Interviewer: The target is a BolA family transcriptional regulator from a Marinimicrobia bacterium.

Its sequence: MLDQIEKQIRANLDVSHFEIRDDSEMHSGHSGNSSGGGHFTALIVSADFHGLPLLKRHRLVYHALGDLMGGSIHAFSMKTLTPDEIDSD

The starting nanobody, numbered sequentially along the chain: QVQLVETGGGLVQPGGSLRLSCTASGFNIKFYDMRWVRQAPGKGLEWLSGIDVFSVVITYADSVKGRFTISRDNAKNTLYLQMNSLQPDDTAVYFCAADGLPIFTPDGIYYQPDYWGQGTQVTVSS

In silico complex, binder last:
């Protein structure tokens, strides 16, 4: 599942760095026998976010996820950064 | 019963070092971006440093860059701030904070509350 999400995002965005984690346990008290989708958290660094306000960046990722959103993905938490926005030396 | 507790503050001489700890209870910091903020006497809050949920994006204010190092240990549910080369103008109450990420669903975007500690005093004086 995680590999499919990364593959789908990279197919639609020019990604220089990508992290993803399954955070479905965050829903506390729910067993693994739930038939619903999961909660995933991602860090996405892309030059395609340049000049875009946060909402538009999230829309790009949301559209890139396509049918996964509402299917396998129930909730998605994301950080969307340009390469220039990473404050690392 | 959610709580962040800072420890490791105290009195230190100029040029000295301290390591602050911030331990969470009632929630797991692994799901949160974490940051350190300070408030000097008679001043507003100053953001110092942040570390994201993956520990990949690590940022510092210019005033502390090169002297302070943020880190996290999710297994211990603890955030750290290593402070070196301390000077009198670093005197402040130091707070940790946990920032909830927005949650995107087919129905919309949901925002989570932030959590704050009560602070620990750091005093740099001869």

Designer: All structures and binding effects here are computed, so experiments might tell a different story.

Interviewer: What happens with methionine in place of the nanobody's Phe54 and isoleucine in place of its Thr105?

Designer: Predicted affinity falls, so neither is kept. In CDR2, Phe54 lies across the target's strand residues Glu19, Ile20, Arg21, Thr41, Ala42 and Leu43, whereas methionine misses Thr41 and Ala42. In CDR3, either residue at 105 meets target Ala75. The missing ring may be the cost, though the mutations are not separated.

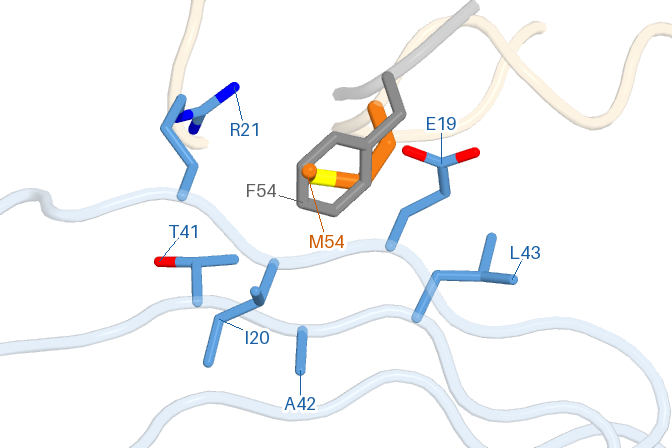
Methionine in place of Phe54 near target Arg21, Thr41 and Leu43, with the old side chain gray, the new one orange and target residues blue. Dashes in these pictures mark polar contacts in a single prediction; the text follows the consensus of the predictions, so the two can differ.

Interviewer: And leucine in place of Phe54, alone?

Designer: Predicted affinity falls sharply, and phenylalanine stays. This mutant has no reliable placement on the target, so its contacts cannot explain the drop.

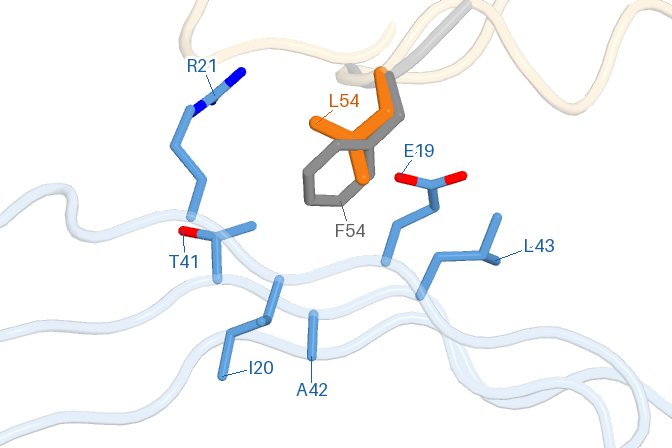
Leucine in place of Phe54, overlaid on the earlier design's pose, near target Glu19, Arg21 and Leu43.

Interviewer: What about isoleucine in place of Thr59?

Designer: Predicted affinity holds about level, and the baseline is unchanged. Neither side chain at this CDR2 position keeps in contact with the target.

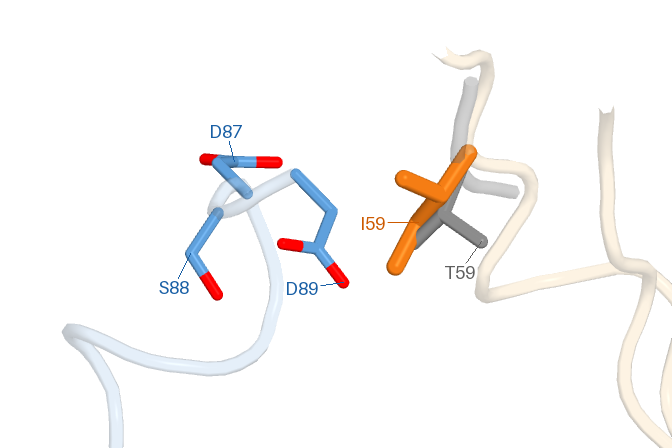
Isoleucine in place of Thr59, with target Asp87, Ser88 and Asp89.

Interviewer: Suppose CDR3 has methionine in place of Pro102 and arginine in place of Gln112.

Designer: The pair is predicted to boost binding and enters the baseline. Met102 keeps the backbone hydrogen bond to target Ser77 and adds contact with target His58. Where Gln112 only grazes target Met26, Arg112 hydrogen-bonds to that same Ser77. Longer reach may help at both positions, but neither can take the credit alone.

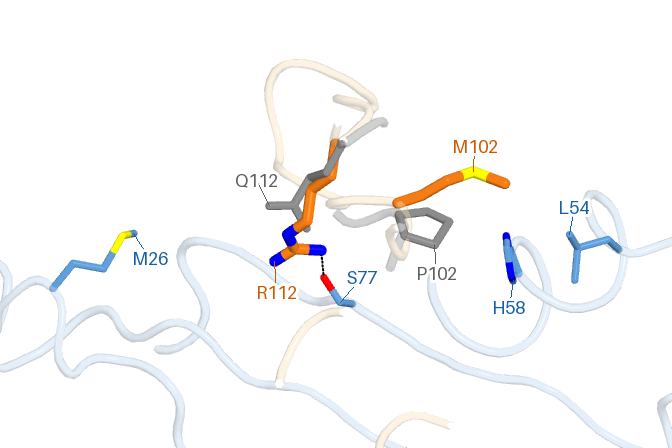
Methionine in place of Pro102 and arginine in place of Gln112, with target Met26, Leu54, His58 and Ser77.

Interviewer: How does tyrosine in place of Val53 fare, together with histidine in place of Phe104?

Designer: Predicted affinity falls steeply, and both are dropped. In CDR2, Val53 rests against target Lys79, while tyrosine hydrogen-bonds to target Arg21, Ala42 and Lys79. In CDR3, His104 retains phenylalanine's contacts with target His58, Phe76 and Met78 and adds a hydrogen bond to His58. These gains do not explain the result, although the binder's Lys30 does lose a salt bridge to target Asp23.

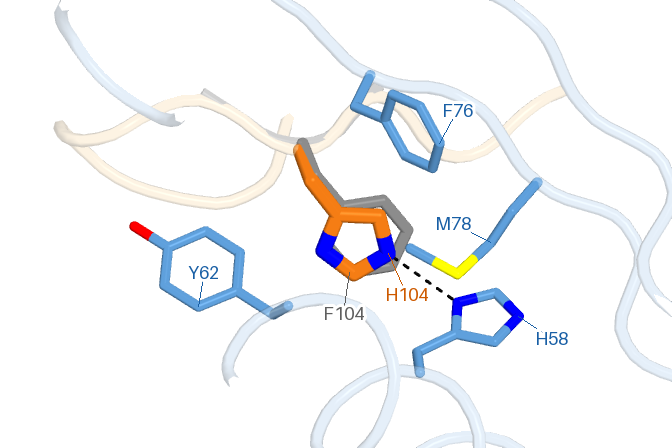
Histidine in place of Phe104, among target His58, Tyr62, Phe76 and Met78.

Interviewer: What of isoleucine in place of Leu101 with valine in place of Phe104?

Designer: This mutant is predicted to diminish binding greatly, so the baseline stands. Leu101 in CDR3 sits against target Ser77 and Lys79, but isoleucine only brushes Ser77. Val104 keeps the backbone bond to target Phe76, yet trades packing against target His58, Phe76 and Met78 for Tyr62. Both replacements branch near the backbone and may fill these spaces poorly.

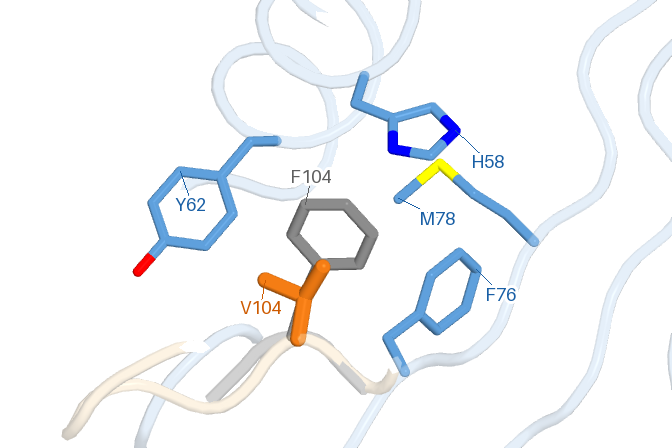
Valine in place of Phe104, with target His58, Tyr62, Phe76 and Met78.

Interviewer: What does leucine in place of Phe54 do on the current baseline?

Designer: Predicted affinity scarcely moves, and Phe54 remains. Leucine covers the same target patch as the ring, apart from Ile20. Given its large penalty on the starting design, its effect seems to depend on the rest of the interface, perhaps on support from the altered CDR3.

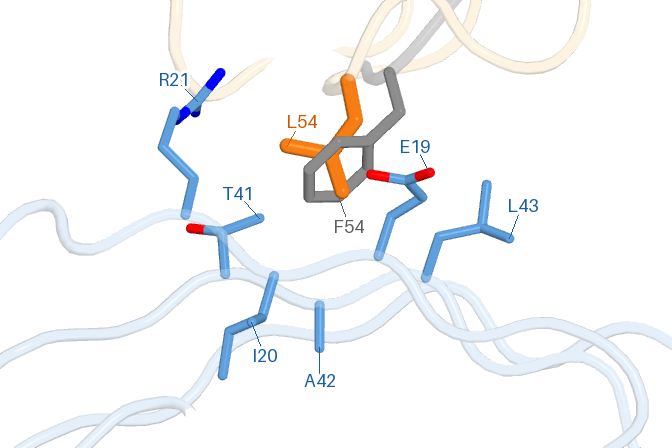
Leucine in place of Phe54, beside target Glu19, Ile20, Arg21 and Leu43.

Interviewer: And tyrosine in place of Phe104?

Designer: Predicted affinity rises, making this mutant the baseline. Tyrosine preserves the backbone bond to target Phe76 and the packing against target His58 and Met78. It also hydrogen-bonds to His58 and leans on target Tyr62 instead of Phe76. A large ring with a polar tip appears to suit this partly polar, partly hydrophobic site.

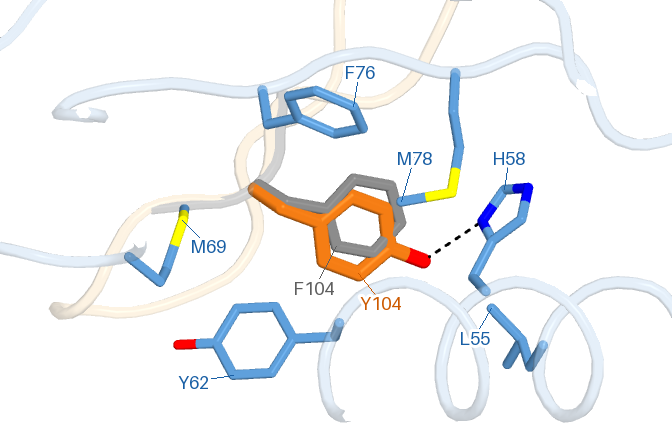
Tyrosine in place of Phe104, among target His58, Tyr62, Phe76 and Met78.

Interviewer: Take tyrosine in place of both Asp33 and Leu101.

Designer: There is a large fall in predicted affinity, and neither carries forward. Asp33 in CDR1 forms a salt bridge with target Lys79, which neutral tyrosine cannot replace. Tyr101 still meets target Ser77 but loses Met78, and the binder's Met102 and Arg112 lose their hydrogen bonds to that serine. Lost charge pairing and added bulk could both contribute.

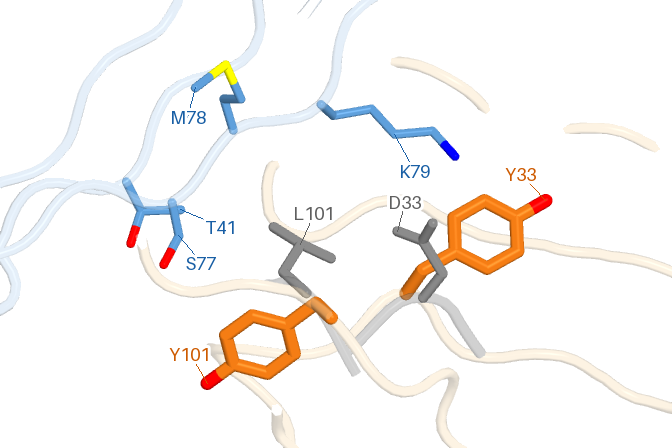
Tyrosines in place of Asp33 and Leu101, near target Ser77, Met78 and Lys79.

Interviewer: What follows from isoleucine in place of Asp52 and glutamate in place of Val53?

Designer: They are predicted to diminish binding severely and are set aside. Both original CDR2 residues make only glancing contact, as does Ile52. Glu53 gains salt bridges to target Arg21 and Lys79 but sits near the negatively charged target Asp23. Meanwhile, the binder's Lys30 loses its bonds to Arg21 and Asp23, so the new charge may upset an existing network.

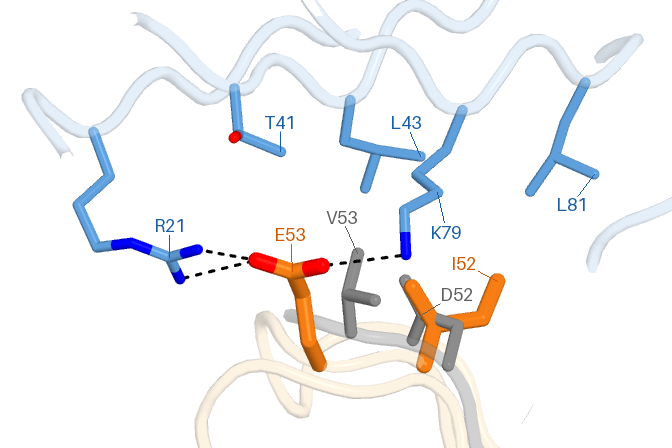
Isoleucine in place of Asp52 and glutamate in place of Val53, near target Arg21, Lys79 and Leu81.

Interviewer: How about valine in place of Ile58?

Designer: Predicted affinity is essentially unchanged, and isoleucine stays. Either residue at this CDR2 position merely skims target Asp89.

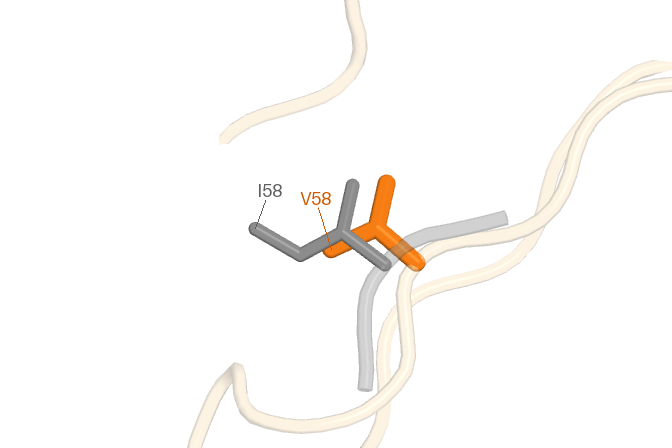
Valine in place of Ile58, with no target residue near enough to draw.

Interviewer: And leucine in place of both Met34 and Val57?

Designer: Predicted affinity rises, and both join the baseline. In CDR2, Val57 contacts target Ile86, while the longer leucine reaches target Leu81 too. The binder's Val56 gains contact with target His17, and its Thr105 gains a backbone hydrogen bond to target Tyr62. Fuller hydrophobic packing is a plausible reason. Position 34 in CDR1 has no lasting target contact either way, but could act indirectly.

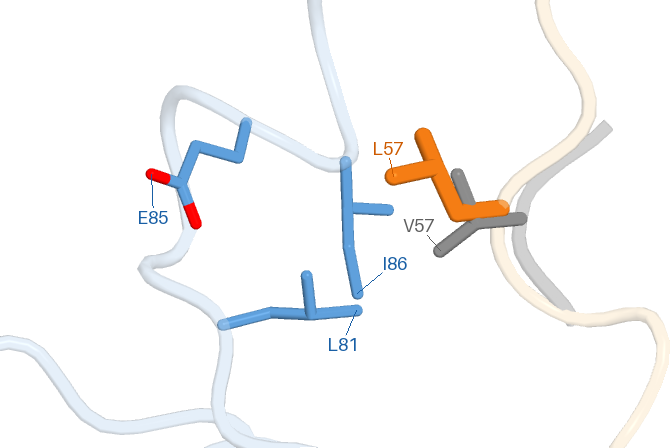
Leucine in place of Val57, beside target Leu81, Glu85 and Ile86.

Interviewer: What does threonine in place of Tyr104 do?

Designer: It is predicted to diminish binding, so tyrosine stays. Threonine keeps the backbone bond to target Phe76 and touches target Tyr62 and Met69, but gives up His58 and Met78. It is probably too short to span the site.

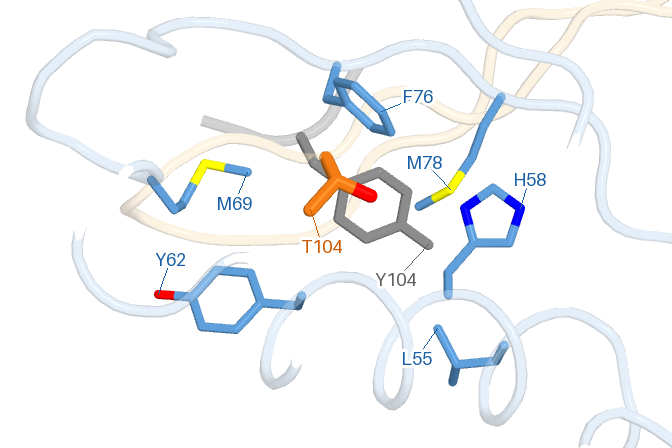
Threonine in place of Tyr104, with target His58, Tyr62, Met69 and Met78.

Interviewer: And leucine in place of Tyr104?

Designer: Predicted affinity falls here too, leaving the baseline intact. Leucine nestles among target Val61, Tyr62, Met69, Phe76 and Met78 and keeps the backbone bond, but loses tyrosine's packing and hydrogen bond with target His58. Hydrophobic contact alone apparently does not make up for the polar-tipped ring.

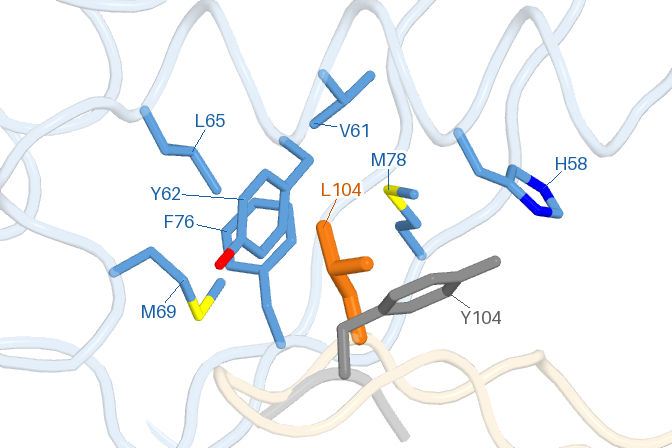
Leucine in place of Tyr104, among target His58, Val61, Tyr62, Phe76 and Met78.

Interviewer: Consider tyrosine in place of Lys30 with histidine in place of Arg112.

Designer: Predicted affinity falls a long way, and neither is retained. In CDR1, Tyr30 hydrogen-bonds to target Arg21 and Asp23 but lacks lysine's salt bridge to Asp23. His112 loses arginine's hydrogen bond to target Ser77 and hardly reaches target His27. Either loss could matter.

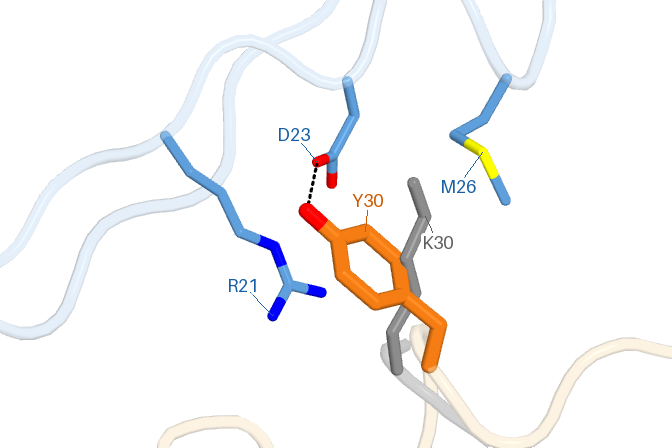
Tyrosine in place of Lys30, near target Arg21, Asp23 and Met26.

Interviewer: What about valine in place of both Leu101 and Ile103?

Designer: That is predicted to diminish binding markedly, so both are discarded. Leu101 rests on target Ser77 and Met78, whereas valine only grazes Ser77. Val103 settles against target Ala75, which isoleucine only brushes, and the binder's Lys30 loses its salt bridge. Shortening residue 101 may be responsible, but no mutant changes it alone.

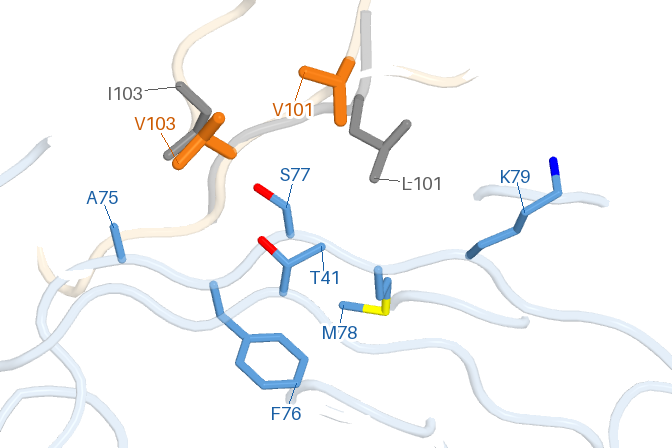
Valines in place of Leu101 and Ile103, along target Ala75, Phe76, Ser77 and Met78.

Interviewer: And glycine in place of Leu57 with serine in place of Pro106?

Designer: Predicted affinity stays about the same, and the baseline is kept. Gly57 largely lets go of target Leu81 and Ile86, and Ser106 in CDR3 loosens proline's contact with target Met69 and Gly70. The contacts do not explain why this costs so little.

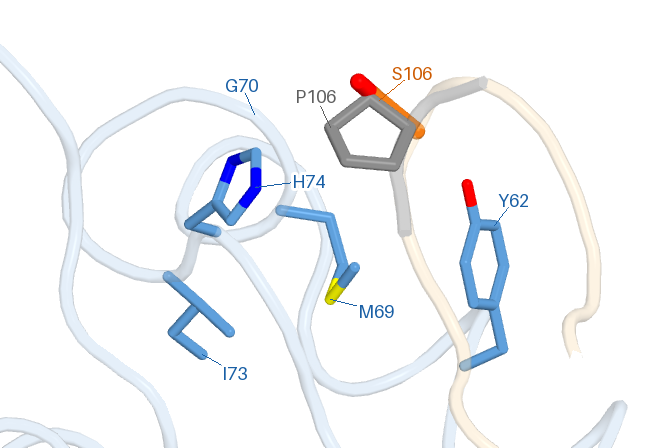
Serine in place of Pro106, near target Tyr62, Met69 and Gly70.

Interviewer: Which design comes out best overall?

Designer: The one carrying Leu34, Leu57, Met102, Tyr104 and Arg112. Its predicted affinity is far above the starting design's, and its interface is modelled with confidence.

Its sequence: QVQLVETGGGLVQPGGSLRLSCTASGFNIKFYDLRWVRQAPGKGLEWLSGIDVFSVLITYADSVKGRFTISRDNAKNTLYLQMNSLQPDDTAVYFCAADGLMIYTPDGIYYRPDYWGQGTQVTVSS

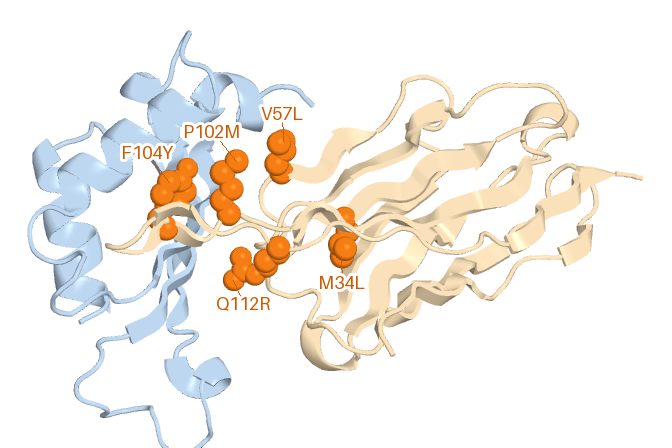
The whole final complex, with the target pale blue, the binder pale orange and side chains that differ from the start as orange spheres.

Interviewer: So what does this target want from a binder?

Designer: The predictions favor a CDR3 that hydrogen-bonds along the target strand at Phe76 and Ser77 while reaching the helix bearing His58 and Tyr62. The clearest preference is tyrosine at binder position 104. Paired mutations also support leucine at 101, methionine at 102 with arginine at 112, and leucines at 34 and 57, though the packing at 57 may be dispensable. Phenylalanine is the most dependable choice at 54, and the binder's Lys30 and Asp33 supply opposite charges for target Asp23 and Lys79.

The predictions disfavor small or aliphatic residues at 104 and, less certainly, replacing Leu101, removing those CDR1 charges, or putting bulk or negative charge at 53. They favor preserving the existing network over adding polar contacts at its expense.